How can a small protein grip a surface where aromatic rings and aliphatic side chains lie among charges and exposed backbone groups? This site on a deazaflavin-dependent nitroreductase family protein poses that problem, because covering nonpolar surface can also strip water from its polar neighbours. The binder is a helical minibinder of 93 residues.

Target sequence: MTETPDFASLNDFNKNIVEEFRANAGVVGGPFEGRPLLLLHTTGAKSGEPRLAPLAYFHVDGKLIIIGSKAGADTNPDWVHNLRANPRAHIEIGTDAYDVVAREFSREERDEAYPKVVAEAPGFGEYQSKTSRVIPLFELARA

Starting binder: SEFHEMEIKVVRYLLAQLAKELGVSEEVVEDPEFEEALKKAKSVDELIRAMVENLRKYGEKEIIEEVQKIFENGKEEDLVEEAKKAFYDTGIF

Computed backbone of the complex, before any changes:
């Protein structure tokens, strides 16, 4: 039986981003131009398998922050679940790479920080308006 | 600026990657009807479906067998779901 074409570019979409990131000192162009990215290595909450995701990041009050916005969807991204289960992670940022411990902001910390993110990237305000989910923030602290 | 700007850029990027893999001309990402559909979209689902419809259009126009097989074999919804997964897995939104 002849199968339809594989959607390899979709299945490996993050792989292409990761390859460019590593080849270009942490910079990914094209649609991502102007969006600083890091690579987050987590442990799958259920599988225990290594996971890798490129993420936008921000500096807020001297802390390195990542945001579980998922474009305003009503569910958290997988990496939120992974970090909640195992807060030890590894990041690649620019040409640096080091271990971190992820700390989820309290609701009060989150509500104080989120407007500062929106000031730098207004689209994140739009994401919060699309959902009743309180979009979580995580600090990534060097281990 | 427009509230969908980054989402539209990523959807164009996905279409460009699919076109390259499937042998569809690069003109697919510059189609005026596609651009209008992206600007009117109110959800990620609508953005992705606009992408898929534009791929179908060019697959038919350019007689691209691999694209035609996707739609002839009823795999349109599989493509939509895979593209939505790729979109959400970027982590930049």
């Amino acid at each position: 039986m002849t199968e339809t074409p594989d959607f390899a570019s979709l299945n490996d979409f993050n792989k292409n981003i990761v390859e460019e990131f590593r080849a270009n000192a942490g910079v990914v162009g094209g649609p991502f131009e102007g969006r600083p990215l890091l690579l987050l290595h987590t442990t799958g909450a259920k599988s225990g398998e290594p996971r890798l995701a490129p993420l936008a990041y921000f500096h807020v009050d001297g802390k390195l922050i990542i945001i579980g916005s998922k474009a305003g969807a009503d569910t958290n991204p997988d990496w939120v679940h992974n970090l909640r289960a195992n807060p030890r992670a590894h990041i690649e940022i620019g040409t640096d790479a080091y271990d971190v411990v992820a700390r989820e902001f309290s609701r009060e910390e989150r509500d104080e920080a989120y407007p500062k993110v929106v000031a730098e990237a207004p689209g994140f305000g739009e994401y919060q308006s699309k959902t009743s989910r309180v979009i979580p923030l995580f600090e990534l602290a060097r281990a | 600026s427009e509230f969908h700007e980054m989402e539209i850029k990523v959807v164009r990027y996905l279409l460009a990657q699919l076109a390259k893999e499937l042998g569809v001309s690069e003109e697919v990402v510059e189609d005026p009807e596609f651009e209008e559909a992206l600007k009117k979209a109110k959800s990620v689902d609508e953005l992705i479906r606009a992408m898929v419809e534009n791929l179908r259009k060019y697959g038919e126009k350019e007689i691209i067998e691999e694209v035609q097989k996707i739609f002839e074999n009823g795999k349109e919804e599989d493509l939509v779901e895979e593209a939505k997964k790729a979109f959400y897995d970027t982590g930049i939104f």

All structures and binding changes here are computational predictions, and none is confirmed by measurement. Each design is made from, and compared with, the best design so far.

What does K75Q do in binder helix 6? It is predicted to boost binding and is carried forward. Lysine only grazes target T4, whereas glutamine rests against it and forms a hydrogen bond. A neutral amide may sit more comfortably beside this loop.

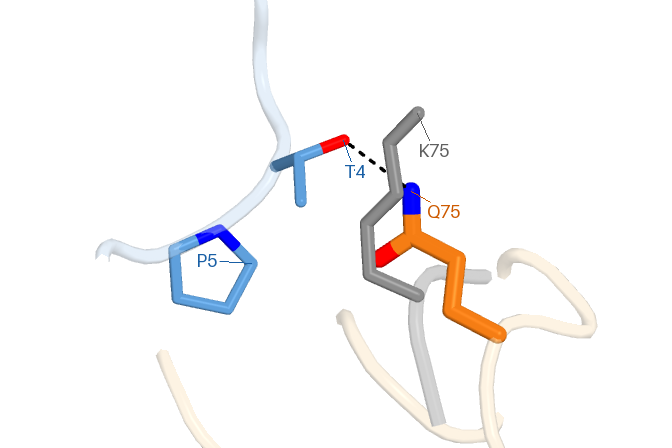
K75Q beside target T4 and P5, with the old side chain gray, the new one orange and target residues blue. Dashes in these pictures mark polar contacts in a single prediction; the description keeps to bonds found in a majority of the models.

How does Y88Q+I92M, in helix 6 and the binder's tail, fare? It ranks lower and is dropped. Glutamine gives up most of tyrosine's contact with target K70, while methionine keeps target F32 and L37 and adds R35. Losing the ring may be the cost, though this pair cannot establish that.

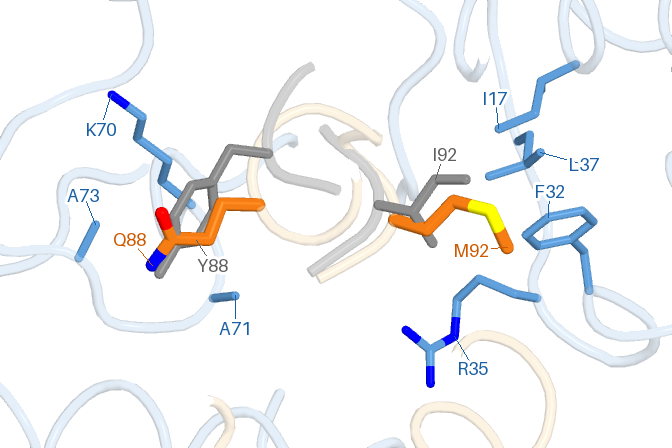
Y88Q+I92M near target F32, R35, L37 and K70.

Does V10A in helix 1 matter? The ranking hardly moves, so valine stays. Valine touches target F13, P31 and F32, while alanine reaches only F32, suggesting that the extra bulk is dispensable.

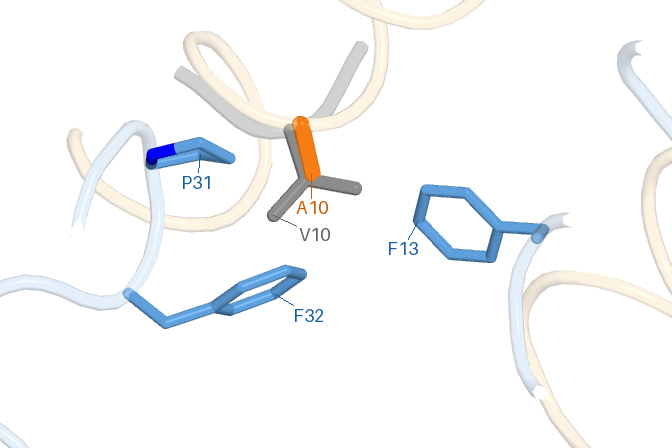
V10A with target F13, P31 and F32.

What about K9L+Y13H, also in helix 1? Predicted binding is about the same, and neither is kept. Leucine meets target P31 as lysine does, and histidine takes over tyrosine's place against target F13 and P31.

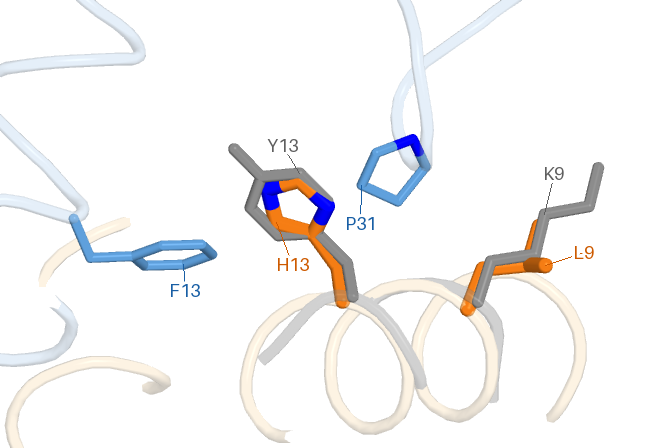
K9L+Y13H beside target F13 and P31.

What happens when Q75D puts an acid on helix 6? It is predicted to diminish binding, so glutamine remains. Aspartate touches target P5 but loses the hydrogen bond to T4, perhaps because it is shorter and lacks an amide donor.

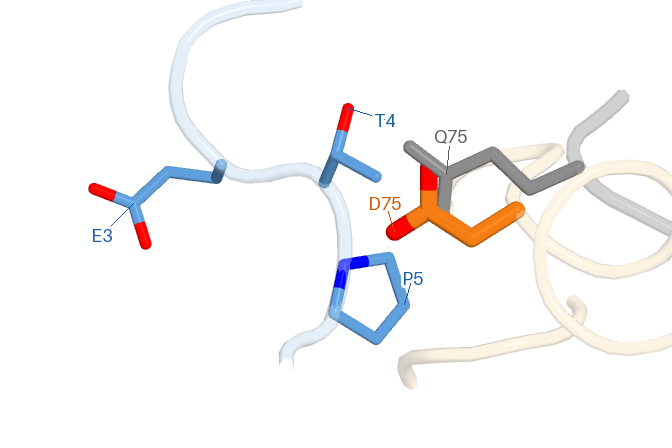
Q75D beside target E3, T4 and P5.

And when Y13E puts an acid on helix 1? This ranks higher and becomes the best design so far. Glutamate still lies against target F13 and P31, so a ring seems unnecessary. Binder Q17 trades a backbone hydrogen bond with target S9 for contact with F13, but the contacts do not clearly explain the gain.

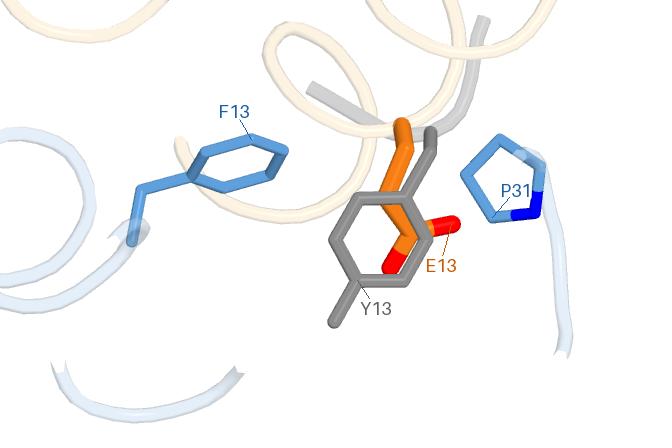
Y13E next to target F13 and P31.

How does the neighbouring substitution L14S fare? It ranks far lower and is discarded. Leucine rests against target F13, whereas the serine design cannot be placed reliably on the target. A small hydroxyl side chain probably leaves that aromatic ring poorly covered.

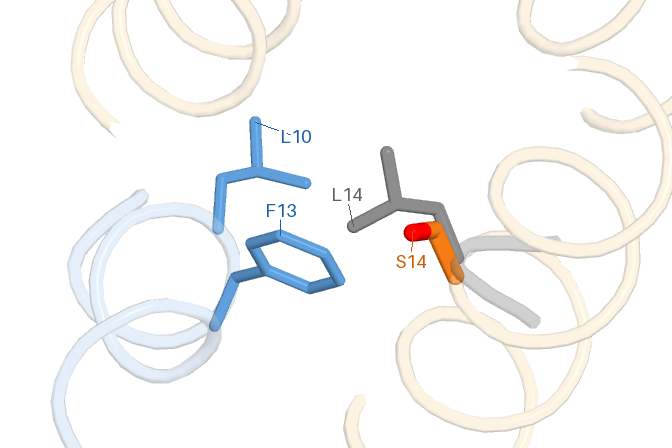
L14S with target L10 and F13.

What does L18S do one turn along? It is predicted to diminish binding greatly, and leucine stays. Serine forms a hydrogen bond to target S9 but abandons target F7 and L10. The new bond apparently cannot repay the lost nonpolar contact.

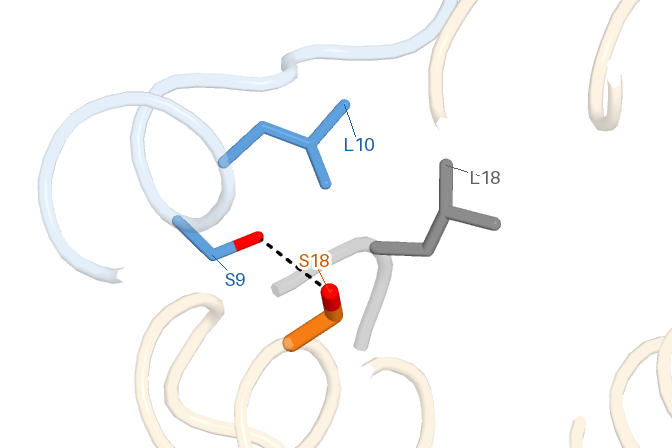
L18S near target S9 and L10, with the old binder laid onto the new pose.

Where does F3Y+Q17Y, in helix 1, rank? Far lower, so neither is retained. Binder F3 only brushes target K130, while Y3 lies against target A121, G123, F124 and Y127 and hydrogen-bonds to R35. Binder Y17 keeps target F13 and adds S9 and D12. However, binder E7 and E21 lose contacts, so accommodating the tyrosines may disturb the wider fit.

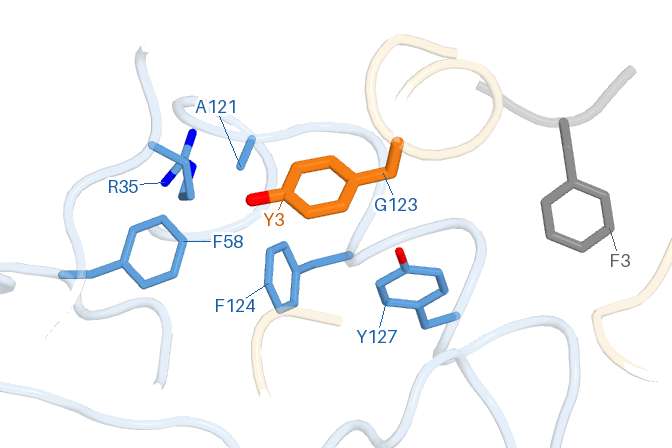
F3Y among target R35, F124 and Y127, with the old binder laid onto the new pose.

Does D78A in helix 6 change anything? Predicted binding stays level, and the substitution is left behind. Aspartate only skims target T4 and alanine has no lasting contact, which suggests a peripheral position.

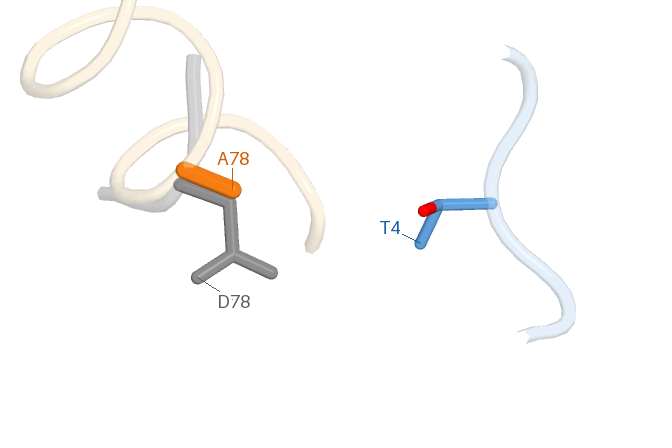
D78A near target T4.

What comes of E7F+T90I, in helix 1 and the tail? The pair is predicted to diminish binding sharply and is dropped. Phenylalanine keeps contact with target Y127 and adds A71, but loses glutamate's hydrogen bond to Y127. Isoleucine adds target F32 to threonine's partners, F13 and I17. The lost bond may matter, though either substitution could be responsible.

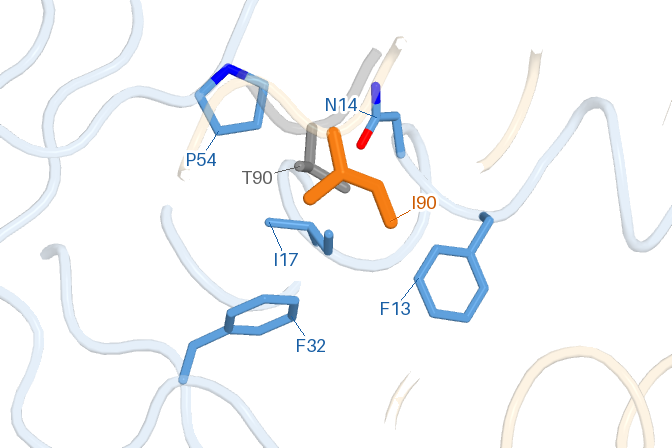
T90I among target F13, I17 and F32.

How does V10A+Q17L fare in helix 1? It ranks higher, and both substitutions are carried forward. Alanine retains only target F13 among valine's partners. Leucine keeps glutamine's contact with target F13 and extends to S9 and D12, with a backbone hydrogen bond to S9. Since V10A alone is neutral in an earlier design, leucine's broader coverage is the likelier cause, although it is not tested alone.

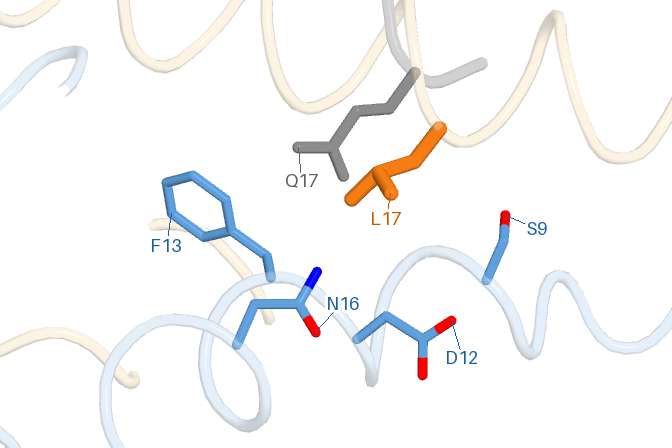
Q17L beside target S9, D12 and F13.

What does F3G+E21F do at the two ends of helix 1? The design ranks much lower and is set aside. Binder F3 now lies against target R35, G123, F124 and Y127, a patch that glycine scarcely reaches. Binder F21 meets target P5, D6 and S9 but lacks glutamate's hydrogen bond to S9. Either loss could contribute, as could glycine's tendency to loosen helices.

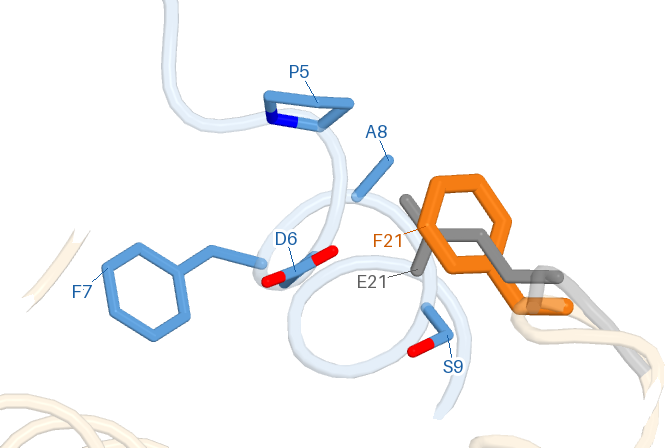
E21F near target P5, D6 and S9.

What about E21A by itself? It ranks about the same, so glutamate stays. Alanine gives up contact with target F7 and the hydrogen bond to S9, but also removes a negative charge near target D6. These effects may cancel.

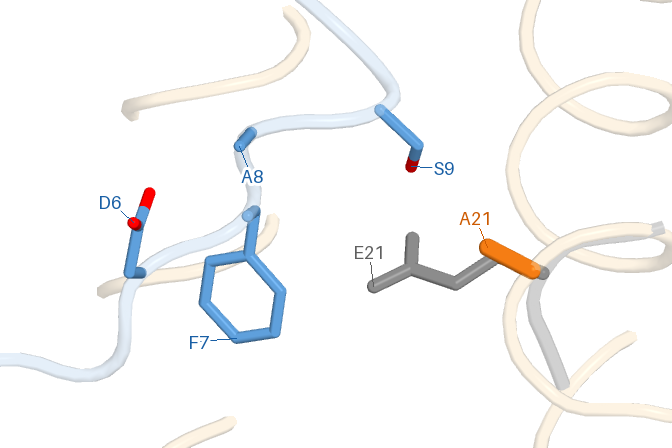
E21A beside target D6, F7 and S9.

How does helix 1 take M6E+L17W? The pair is predicted to diminish binding greatly and is not kept. Glutamate loses methionine's contact with target F32. Tryptophan keeps target F13 but leaves S9 and D12 for N16 and P31, and the binder shifts on the target. Both the new charge and the extra bulk are plausible causes.

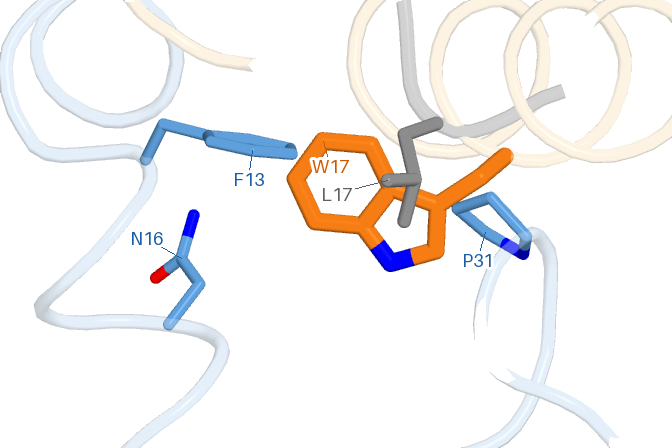
L17W with target F13, N16 and P31, with the old binder laid onto the new pose.

What does I92M do alone? The ranking is essentially unchanged, and isoleucine remains. Methionine keeps target F32, L37 and P54 and adds I17 and L55, so either nonpolar side chain seems to fit. This points toward Y88Q as the cost in the earlier pair, although the surrounding design differs.

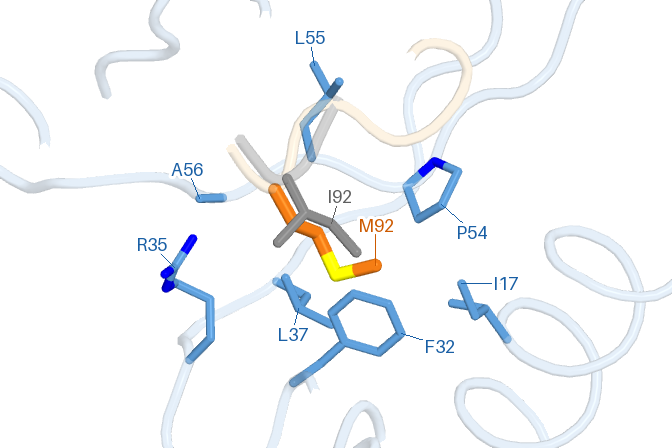
I92M among target I17, F32, L37, P54 and L55.

Where does I70S+A83Q, in helices 5 and 6, land? It ranks far lower and is discarded. Isoleucine covers target P5 and F7, whereas serine hardly reaches F7. Binder position 83 only grazes target L10 with either side chain. Lost nonpolar coverage is the simpler explanation, but glutamine could also strain the binder's fold.

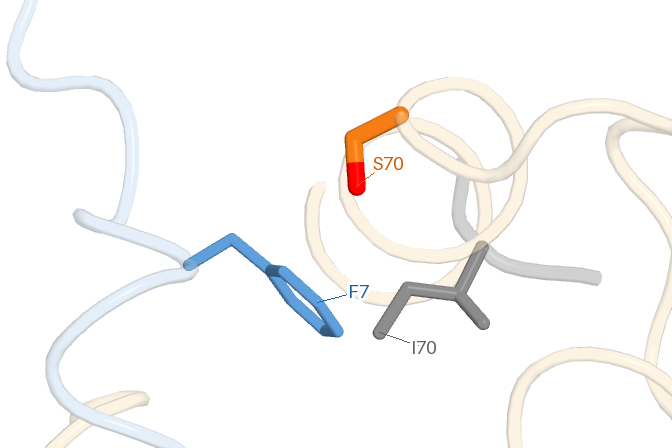
I70S beside target F7, with the old binder laid onto the new pose.

Does L18V+Q75I, in helices 1 and 6, make a difference? Predicted binding holds steady, and neither is adopted. Valine keeps target L10 but loses F7, while isoleucine adds target T4 to glutamine's contact with P5. Both positions may tolerate these nonpolar replacements, or a gain may mask a loss.

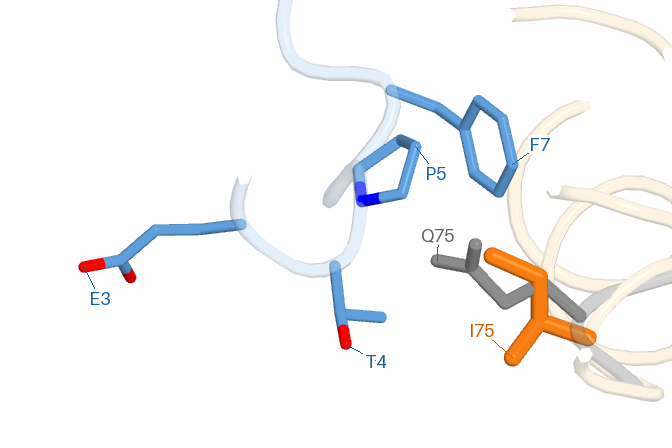
Q75I next to target T4 and P5.

What follows from G91M+F93L in the tail? It is predicted to diminish binding steeply and is dropped. Methionine touches target A71 but loses glycine's backbone hydrogen bond with target P54. Leucine keeps target S69 and Y127 but loses phenylalanine's contacts with F32 and A71, including a backbone bond to A71. The tail may need glycine's flexibility, the terminal ring or both.

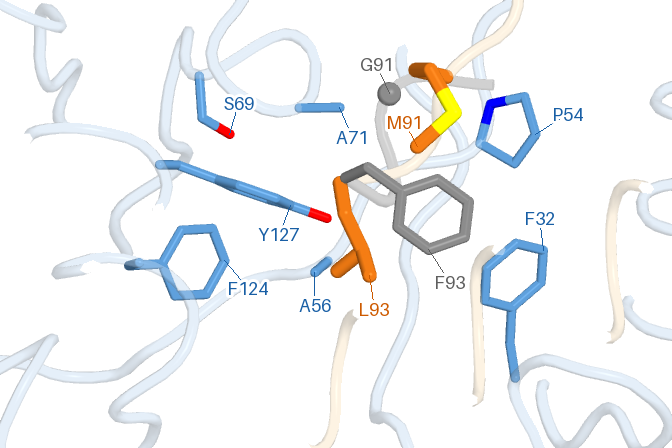
G91M+F93L among target F32, P54, S69, A71 and Y127.

The best design overall carries V10A+Y13E+Q17L+K75Q. It ranks far higher than the start, and its interface is predicted with confidence.

Final binder: SEFHEMEIKAVRELLALLAKELGVSEEVVEDPEFEEALKKAKSVDELIRAMVENLRKYGEKEIIEEVQKIFENGQEEDLVEEAKKAFYDTGIF

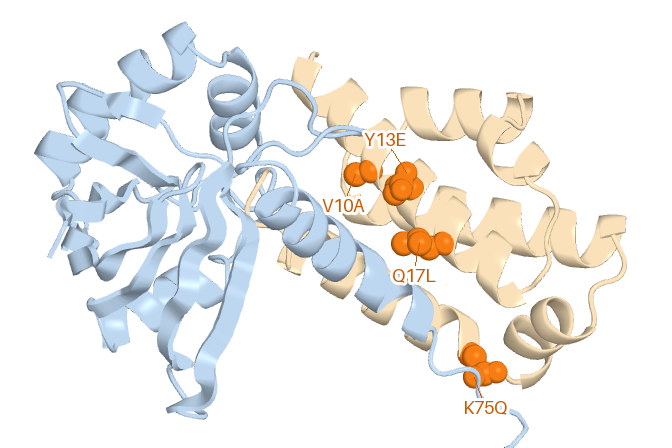
The final complex, with the target pale blue, the binder pale orange and the side chains that differ from the start as orange spheres.

The predictions favor nonpolar coverage of target P5, F7, L10 and F13. Binder L14 and L18 provide the clearest evidence, while paired substitutions support L17 and I70. Nearby, binder position 13 does better with glutamate than tyrosine, and position 75 does better with neutral glutamine than lysine or aspartate.

With less certainty, since the evidence comes from pairs, they favor keeping binder F3 against target F124 and Y127, binder M6 against target F32, and the hydrogen bond from binder E7 to target Y127. At the other end of the binder, they favor aromatic Y88 and F93, flexible G91 and a nonpolar residue at 92, with the tail's backbone free to bond to the target.

Binder positions 10, 21 and 78 tolerate alanine. The predictions argue against serine at 14 or 18 and probably at 70, and suggest caution with large rings at 17.